Antibody Fv design against Salinivibrio 5-carboxymethyl-2-hydroxymuconate isomerase

The binder, an antibody Fv, covers two helical stretches and the neighbouring loops on the surface of Salinivibrio 5-carboxymethyl-2-hydroxymuconate isomerase. All structures here are computer models, and the binding outcomes are predicted from them, not measured.

Target: MPHLVMEYTDALAERVNIDQLVDDLHRAAIATGSFDPEALKSRAVPCGVWRVGAQADRSEFVHVEFRLLAGRSAQQKEAISDALTAPLREHAGHVSSLTVEVRDMDTNSYRKWVGDKQAM

Starting binder, heavy-chain and light-chain variable domains: VH: EVQLVESGAEVKKPGSSVKVSCMASGGSVRLNVYSWVRQAPGQGLEWMGGIFENYRLINYAQKFQGRVTITADASTSTVYMELSSLRSEDTAVYYCARLEFTEDDDIYKHFMGVWGQGTTVTVSS VL: QSALTQPASLSGSPGQSITISCSGSSSIFADYSYLSWYQQHPGKAPKLIIYDASKRASGVSDRLSGSKSGTTASLTISGLQAEDEADYYCSSTRRLLSTVFGGGTKLTVL

The predicted pose of the binder on its target:
């Protein structure tokens, strides 16, 4: 049920291995032990058109949003955001803005269907 | 039911290395977290490190960083702990343990539910 | 020095109740940390008795109970019996691959 989404300015891929960064974020989230590791879905979304404040140059950013069902404490969510910060800094420490946000999903409206793997 | 069966007792000289095995019968070494815990004679339990093979997650206690290596071999369902540069104070019983979990309110909670029988390693000159 | 502090030894008479304390820092006792208790008889591997601070493992007597308040966890054994004579360890797992043990408490039943 958790979803990890990394939005990044697409120039980042010139210096950063995006596939490895997503893998490192995925593994960092799992290491918290807070959820079923098989339920985590992680992805990266390139931004081809972006602006950062009033800057004229092509300043870069990376923003990670981690979504999970509501019910966790502020401490639990802070632990997740702290865990995700390390791989971001390791891969993209040259970037002017690295941010992480943990967001609650609405438990009452969330639906999940698990398909039968053998029926494929 | 999962059982953890460790390798036999070892007698080692200072400066050498030891590699202890832990075979998981009836379970998966890739899909579960395994820890190594040691206990010196008359002393308490000391966590050494652990592995979650499927996700290539490995961590060691700071005290053992640089001397301990934990690996897993899914084809033989075995987890290994290797400790190098042995000293007399490394004389201990070495346990492997598998973390188990329960889900409560969609939150996973973890504990060492399955333990090996322990492997005695004696380091003497 | 363990990050989790337990008394080194305690004793009690058969039929009494005894409580073993385990205290540590606020980070060790944060909501993302899961407290467990292990019992170890001489020459045996540790055995899980309490997980998630207060839940009994399968097959564990209801004479054993756990609780957590603030930065202290407690294991209470009521109606002490000779078989309760063992070493007891509290443990905190903050992440899957980050576990600490208390120094252990030797319980003697006199």
């Amino acid at each position: 049920m958790p979803h990890l989404v990394m939005e990044y300015t697409d120039a980042l891929a010139e210096r950063v291995n995006i596939d490895q960064l997503v893998d490192d974020l995925h593994r960092a989230a799992i290491a918290t032990g807070s959820f079923d590791p098989e339920a985590l879905k992680s992805r990266a979304v390139p931004c081809g058109v972006w602006r950062v404040g009033a800057q004229a140059d092509r300043s870069e950013f990376v923003h990670v949003e981690f979504r999970l069902l509501a019910g966790r404490s502020a401490q639990q969510k802070e632990a997740i955001s702290d865990a995700l910060t390390a791989p971001l800094r390791e891969h993209a420490g040259h970037v002017s803005s690295l941010t992480v946000e943990v967001r609650d999903m609405d438990t009452n409206s969330y639906r999940k269907w698990v398909g039968d793997k053998q029926a494929m | 039911e999962v059982q953890l069966v460790e390798s036999g007792a070892e007698v080692k000289k200072p400066g050498s290395s030891v590699k202890v095995s832990c075979m998981a019968s009836g379970g998966s070494v890739r899909l579960n977290v395994y820890s190594w815990v040691r206990q010196a004679p008359g002393q308490g339990l000391e966590w050494m490190g652990g592995i979650f093979e499927n996700y290539r997650l490995i961590n060691y206690a700071q005290k053992f960083q640089g001397r301990v290596t934990i690996t897993a071999d899914a084809s033989t369902s075995t987890v290994y702990m290797e400790l190098s540069s042995l000293r007399s104070e490394d004389t201990a019983v070495y346990y492997c343990a598998r973390l188990e979990f329960t889900e409560d309110d969609d939150i996973y909670k973890h504990f060492m539910g399955v333990w090996g029988q322990g492997t005695t390693v004696t380091v003497s000159s | 020095q363990s990050a989790l502090t337990q008394p080194a030894s305690l004793s009690g008479s058969p039929g009494q109740s005894i409580t073993i304390s385990c205290s540590g820092s606020s980070s060790i006792f944060a909501d993302y940390s899961y407290l467990s208790w292990y019992q170890q008889h001489p020459g045996k591997a540790p055995k899980l008795i309490i997980y998630d601070a207060s839940k009994r493992a399968s097959g564990v007597s209801d004479r054993l109970s756990g609780s957590k308040s603030g930065t202290t966890a407690s294991l209470t054994i009521s109606g002490l019996q000779a078989e309760d004579e063992a070493d007891y360890y509290c443990s905190s797992t903050r992440r899957l691959l980050s576990t600490v043990f208390g120094g252990g408490t030797k319980l003697t039943v006199l």

Numbering is sequential along each chain and follows no antibody scheme. At the start, heavy-chain CDR-H2 lies over target Asp23, Arg27, Ile30, Ala31 and Pro37, while CDR-H3 reaches Met1, Gly33, Phe35, Asp36 and Arg72. Light-chain CDR-L1 meets target Ser73, Gln75, Gln76 and Ala79, and CDR-L3 meets Ala31 and Gly33. Each mutant is made from and compared with the reference, the best design so far.

1. The first mutant is heavy-chain D106L + I107V with light-chain Y32I. Asp106 packs against target Met1 and makes a backbone hydrogen bond to Arg72, Ile107 rests on Arg72, and Tyr32 covers Gln75, Gln76 and Ala79. The modelled interaction is essentially unchanged, and the starting design remains the reference. Leu106 and Val107 only graze the target, but Ile32 keeps all three of tyrosine's partners, suggesting that this patch can accept a branched aliphatic side chain.

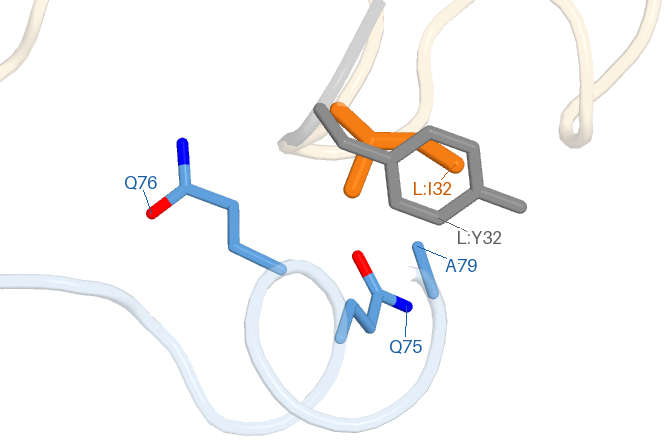
Light-chain Y32I beside target Gln75, Gln76 and Ala79, with the old side chain gray, the new one orange and the target blue. Throughout, dashed lines are the polar contacts of just the one model drawn; the text goes by what most predictions agree on, which may be fewer bonds.

2. Heavy-chain N32Y + Y108R is combined with light-chain R95T. Tyr108 packs against target Phe35 and Asp36 and hydrogen-bonds to Asp36; Asn32 has no stable contact, and Arg95 brushes Ala31, Thr32, Ala79 and Ala83. The modelled interface improves, and this becomes the reference. Arg108 keeps the packing, forms a salt bridge with Asp36 and pairs backbones with Ser34. Heavy-chain Tyr32 stays off the target, Thr95 barely reaches it, and light-chain Asp31 loses its backbone bond to Gln76. The new charge pair is the likeliest benefit, though it is not tested alone.

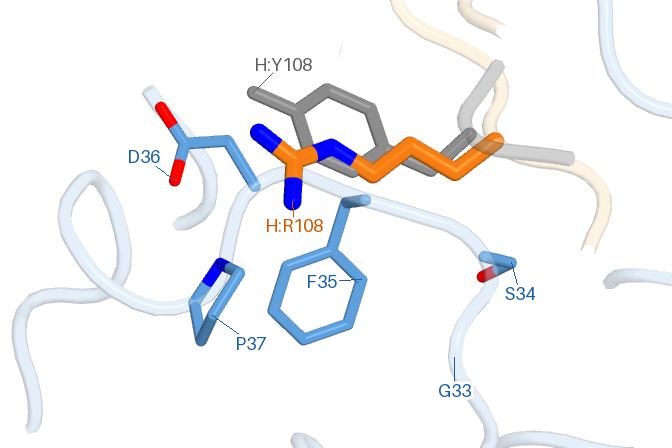
Heavy-chain Y108R with target residues Gly33 to Pro37.

3. Heavy-chain D106G, at the contact with target Met1 and Arg72, accompanies light-chain S98N, at a position with no stable contact. The pair is predicted to strengthen binding and is carried forward. Gly106 gives up Met1 but keeps the backbone bond to Arg72, and Asn98 remains unengaged. The aspartate side chain seems dispensable, and glycine may let the loop settle more easily.

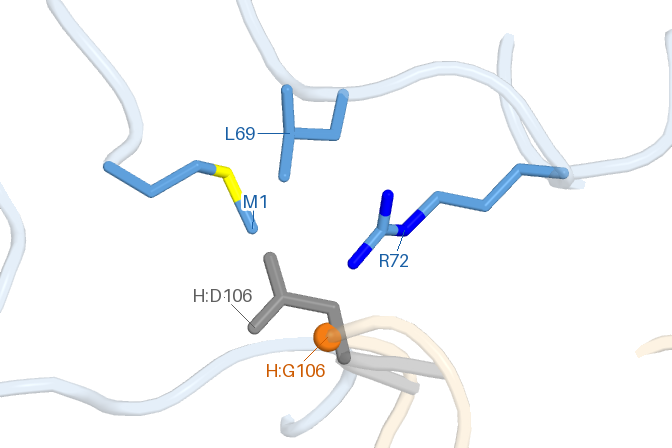
Heavy-chain D106G near target Met1, Leu69 and Arg72.

4. This mutant has heavy-chain Y55V and light-chain Y34F. Tyr55 lies against target Ile30 and Pro37 and hydrogen-bonds to Glu38, whereas Tyr34 just touches Gln76. The modelled interaction gets much weaker. Val55 reaches only Ile30, Phe34 has no stable contact, and heavy-chain Leu57 slips off Ile30. Valine probably lacks the reach to serve a hydrophobic patch and a carboxylate together.

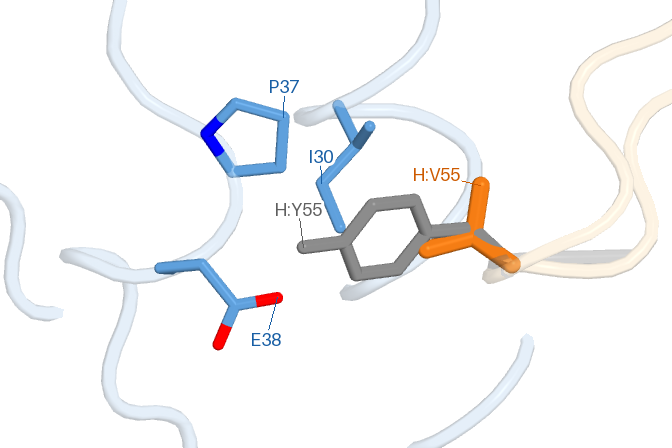
Heavy-chain Y55V beside target Ile30, Pro37 and Glu38.

5. Heavy-chain F52W and light-chain L96F enlarge two hydrophobic residues. Phe52 sits on target Ile30 and Pro37; Leu96 sits on Ala31 and Gly33 and pairs backbones with Ala31. The modelled interface deteriorates sharply, and the Fv has no reliable placement. Crowding at either site is plausible, but there are no dependable contacts to confirm it.

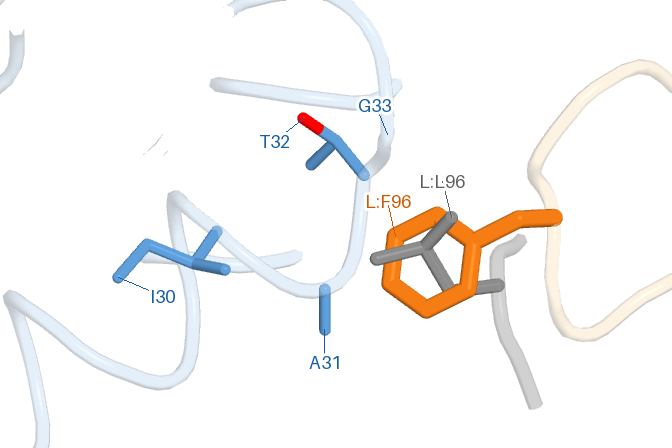
Light-chain L96F beside target Ile30, Ala31, Thr32 and Gly33.

6. Heavy-chain Y55K joins light-chain A30I + Y32S + L96M. Tyr55 spans target Ile30, Pro37 and Glu38, Ala30 grazes Gln75, Tyr32 covers the Gln75 helix, and Leu96 holds Ala31 and Gly33. The set is predicted to weaken binding greatly. Lys55 forms a salt bridge with Glu38 but leaves target Ile30, which Met96 now reaches, its backbone bond shifting to Thr32. Light-chain Ile30 and Ser32 make no stable contacts. Heavy-chain Phe52 loses its packing, and Arg56 trades its Asp23 salt bridge for a backbone bond to Arg27. The scattered gains apparently cannot replace the lost aromatic packing.

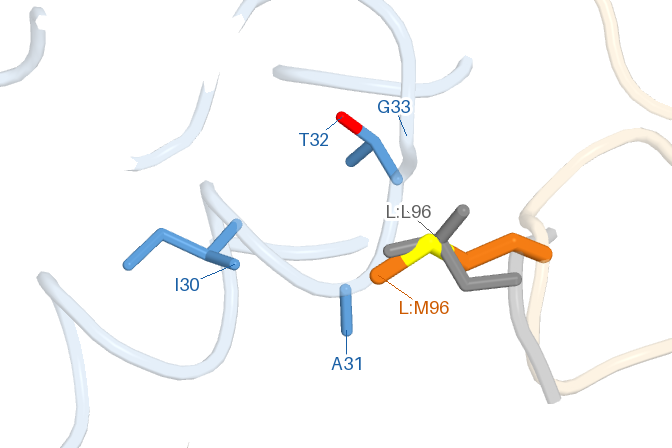
Light-chain L96M with target residues Ile30 to Gly33.

7. Heavy-chain F52Y + Y55R changes both rings on target Ile30 and Pro37, while light-chain T95S alters a marginal contact with Ala31 and Thr32. The modelled interaction gets far weaker, with no trustworthy binding arrangement. Arginine could in principle pair with Glu38, but added polarity probably suits the hydrophobic patch poorly.

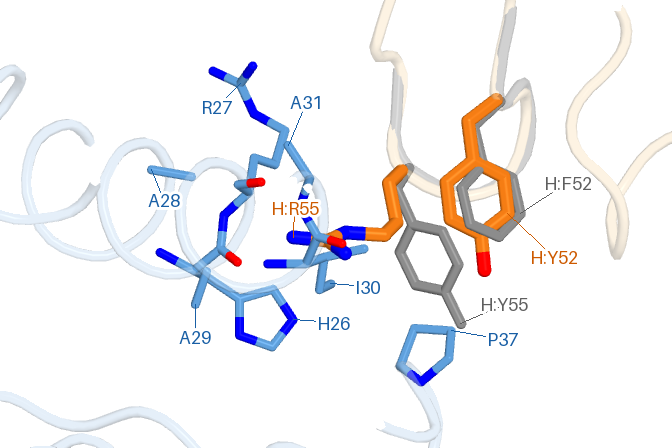
Heavy-chain F52Y + Y55R, laid onto the reference pose, near target Arg27, Ile30, Ala31 and Pro37.

8. Heavy-chain R56D + H110N comes with light-chain Y32H. Arg56 forms a salt bridge with target Asp23 and packs beside the like-charged Arg27. His110 rests on Gly33 and hydrogen-bonds to its backbone, and Tyr32 covers the Gln75 helix. The modelled interface deteriorates. Asn110 keeps the hydrogen bond, but Asp56 only brushes Arg27 and His32 disengages. Heavy-chain Leu57 also leaves Ile30, and light-chain Asp31 loses its bond to Ser73. Removing the charge clash seems not to repay the lost salt bridge and packing.

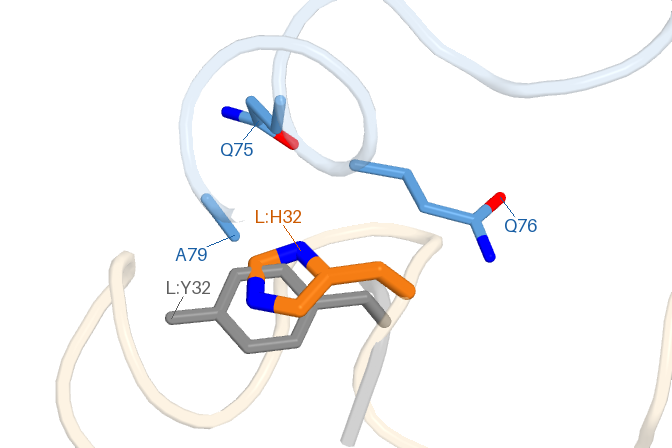
Light-chain Y32H beside target Gln75, Gln76 and Ala79.

9. Heavy-chain I107S + R108M + H110Q alters CDR-H3, where Ile107 packs against target Gly71 and Arg72, Arg108 engages Ser34 to Asp36, and His110 bonds to Gly33. The combination is predicted to weaken binding severely. Ser107 loses contact, and Gln110 keeps the Gly33 bond. Met108 lies along Gly33 to Asp36 without the salt bridge or backbone pairing, suggesting that packing alone serves this loop less well.

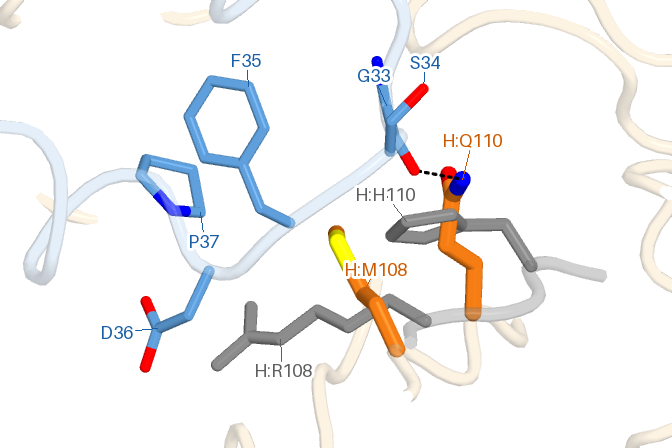
Heavy-chain R108M + H110Q with target residues Gly33 to Pro37.

10. Heavy-chain Y55M + R56G + L57P replaces three consecutive CDR-H2 residues. Tyr55 contacts target Ile30, Pro37 and Glu38, Arg56 contacts Asp23 and Arg27, and Leu57 contacts Arg27, Ile30 and Ala31. The modelled interaction gets much weaker, and the Fv's position becomes uncertain. Besides removing a ring and a charge, the substitutions may reshape the loop, since glycine loosens a backbone and proline constrains it.

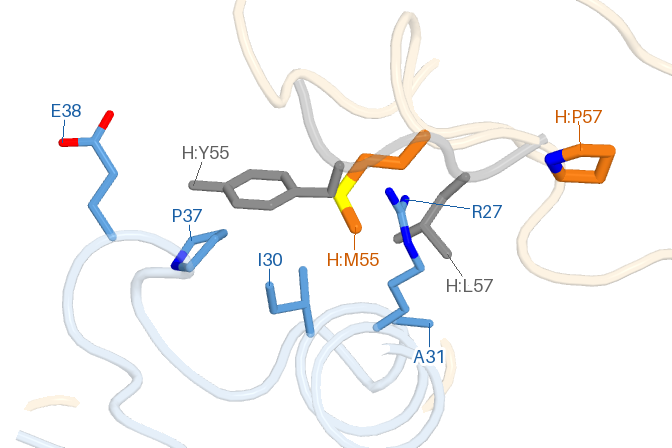
Heavy-chain Y55M + L57P near target Arg27, Ile30, Ala31, Pro37 and Glu38.

11. Heavy-chain I107R and light-chain A30D introduce charges where Ile107 rests on target Gly71 and Arg72 and Ala30 grazes Gln75. The modelled interface deteriorates. Arg107 packs only against Arg72, potentially an awkward meeting of like charges. Asp30 packs against Gln75, but light-chain Asp31 loses its hold on that residue, and heavy-chain His110 loses its Gly33 bond. Either substitution could be unsettling its neighbours.

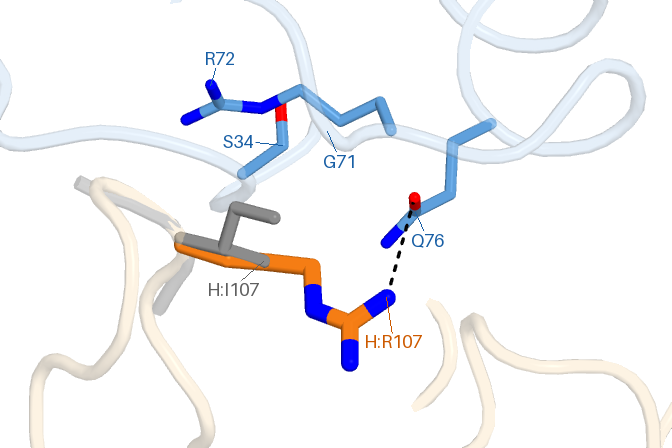
Heavy-chain I107R near target Ser34, Gly71, Arg72 and Gln76.

12. Heavy-chain R56G + R108S replaces the arginines that pair with target Asp23 and Asp36. This is predicted to weaken binding greatly, and no convincing complex forms in the model. Neither small residue can make a salt bridge, so the Fv has probably lost two anchors at once.

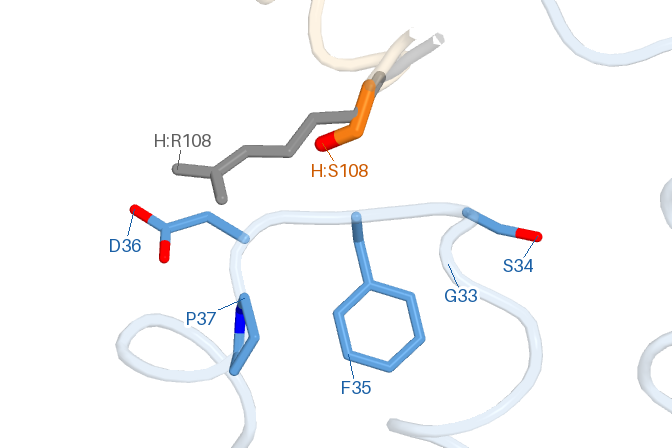
Heavy-chain R108S with target residues Gly33 to Pro37.

13. Heavy-chain D105G + H110N is joined by light-chain F29M + Y34D. Asp105 and Phe29 have no stable contacts, His110 packs and bonds at target Gly33, and Tyr34 just touches Gln76. The modelled interaction gets stronger, making this the reference. Gly105 brushes Leu69 and Ala70, Asn110 keeps the Gly33 bond, and Met29 and Asp34 stay off the target. Heavy-chain Arg56 no longer packs against Arg27. These contacts do not readily explain the gain, although a second glycine may relax CDR-H3. The result also suggests that H110N was not the main problem in mutant 8.

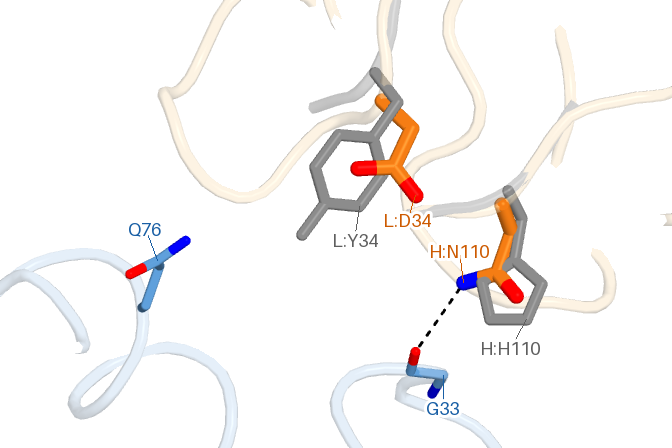
Heavy-chain H110N and light-chain Y34D with target Gly33 and Gln76.

14. Heavy-chain Y55I + R108L puts aliphatic residues in place of the tyrosine on target Ile30, Pro37 and Glu38 and the arginine on Ser34 to Asp36. The modelled interface deteriorates badly, leaving no dependable placement. Both new side chains can pack, but neither can bond to a carboxylate, which may explain the loss.

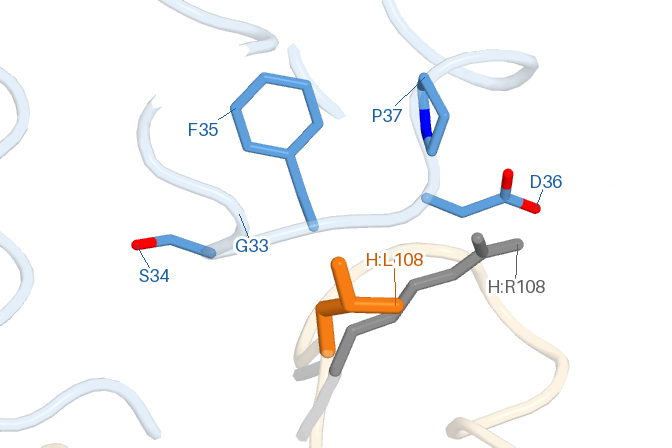
Heavy-chain R108L with target residues Gly33 to Pro37.

15. Heavy-chain N54F + E103F + R108E accompanies light-chain Y32D. Asn54 hydrogen-bonds to target Glu38, Glu103 lies near the like-charged Asp36, Arg108 pairs with Asp36, and Tyr32 covers the Gln75 helix. The set is predicted to weaken binding drastically, and the model cannot settle on an arrangement. Phe103 removes one possible repulsion, but Glu108 would create another, while Phe54 and Asp32 would likely forfeit a hydrogen bond and packing, respectively.

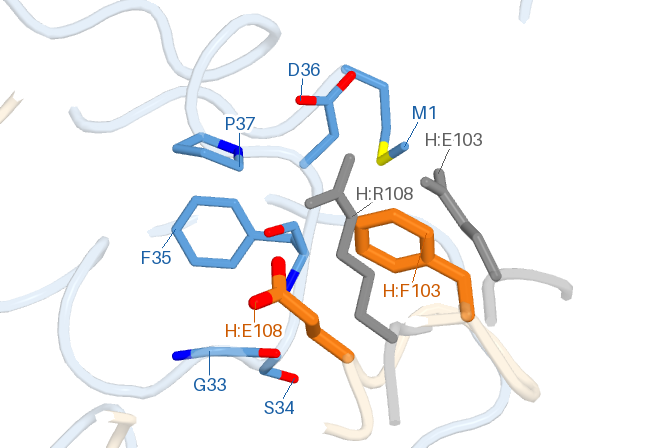
Heavy-chain E103F + R108E, laid onto the reference pose, near target Met1 and Gly33 to Pro37.

16. Heavy-chain Y55D + R108N puts short polar residues at the contacts with target Ile30, Pro37 and Glu38 and with Ser34 to Asp36. The modelled interaction gets far weaker, again without a reliable pose. Asp55 would bring negative charge near Glu38, and Asn108 cannot supply a salt bridge to Asp36.

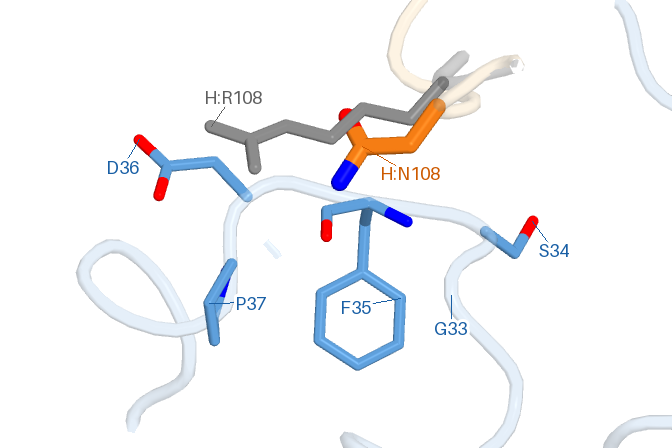
Heavy-chain R108N, laid onto the reference pose, with target residues Gly33 to Pro37.

17. Heavy-chain R108G + N110Q changes the residues that engage target Ser34 to Asp36 and the Gly33 backbone. The modelled interface deteriorates. Gly108 retains only the backbone pairing with Ser34, Gln110 barely reaches Gly33, and heavy-chain Asn54 loses its Glu38 bond. Heavy-chain Phe101 now packs against Phe35 and Asp36, and Glu103 bonds to the Asp36 backbone, perhaps partly compensating for the missing arginine.

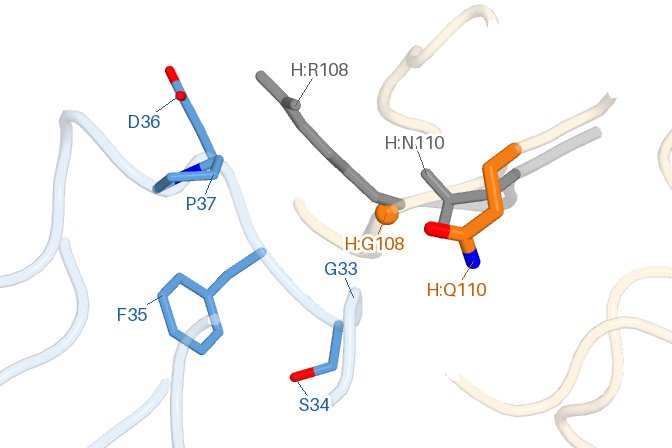
Heavy-chain R108G + N110Q with target residues Gly33 to Pro37.

The best design overall is mutant 13, with a confidently modelled interface and much stronger predicted binding than the start. It carries heavy-chain N32Y + D105G + D106G + Y108R + H110N and light-chain F29M + Y34D + R95T + S98N.

Final binder: VH: EVQLVESGAEVKKPGSSVKVSCMASGGSVRLYVYSWVRQAPGQGLEWMGGIFENYRLINYAQKFQGRVTITADASTSTVYMELSSLRSEDTAVYYCARLEFTEDGGIRKNFMGVWGQGTTVTVSS VL: QSALTQPASLSGSPGQSITISCSGSSSIMADYSDLSWYQQHPGKAPKLIIYDASKRASGVSDRLSGSKSGTTASLTISGLQAEDEADYYCSSTRTLLNTVFGGGTKLTVL

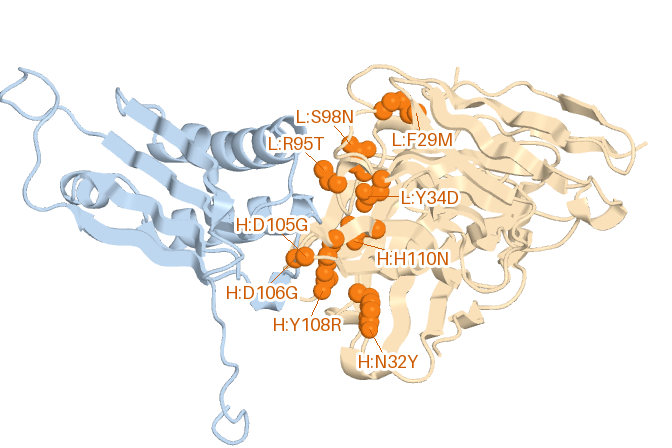
The whole final complex, with the target pale blue, the binder pale orange and side chains that differ from the start as orange spheres.

Because every mutant combines substitutions, what this target wants at each position is an inference. The predictions favor hydrophobic cover for target Ile30, Ala31 and Pro37 from heavy-chain Phe52, Tyr55 and Leu57 and light-chain Leu96. Heavy-chain Tyr55 and Asn54 also hydrogen-bond to Glu38, and every mutant replacing that tyrosine fares far worse. Arginines at heavy-chain 56 and 108 suit target Asp23 and Asp36.

Elsewhere in CDR-H3, the predictions favor glycines at 105 and 106, a branched hydrophobic residue at 107, and asparagine or histidine at 110 to bond to the target's Gly33 backbone. On the Gln75 helix, they favor light-chain Asp31 for hydrogen bonds and tyrosine, or possibly isoleucine, at light-chain 32 for packing. They argue against enlarging heavy-chain 52 and light-chain 96 together, placing small polar residues at light-chain 32 or heavy-chain 107, and setting like charges against target Asp36, Glu38 or Arg72.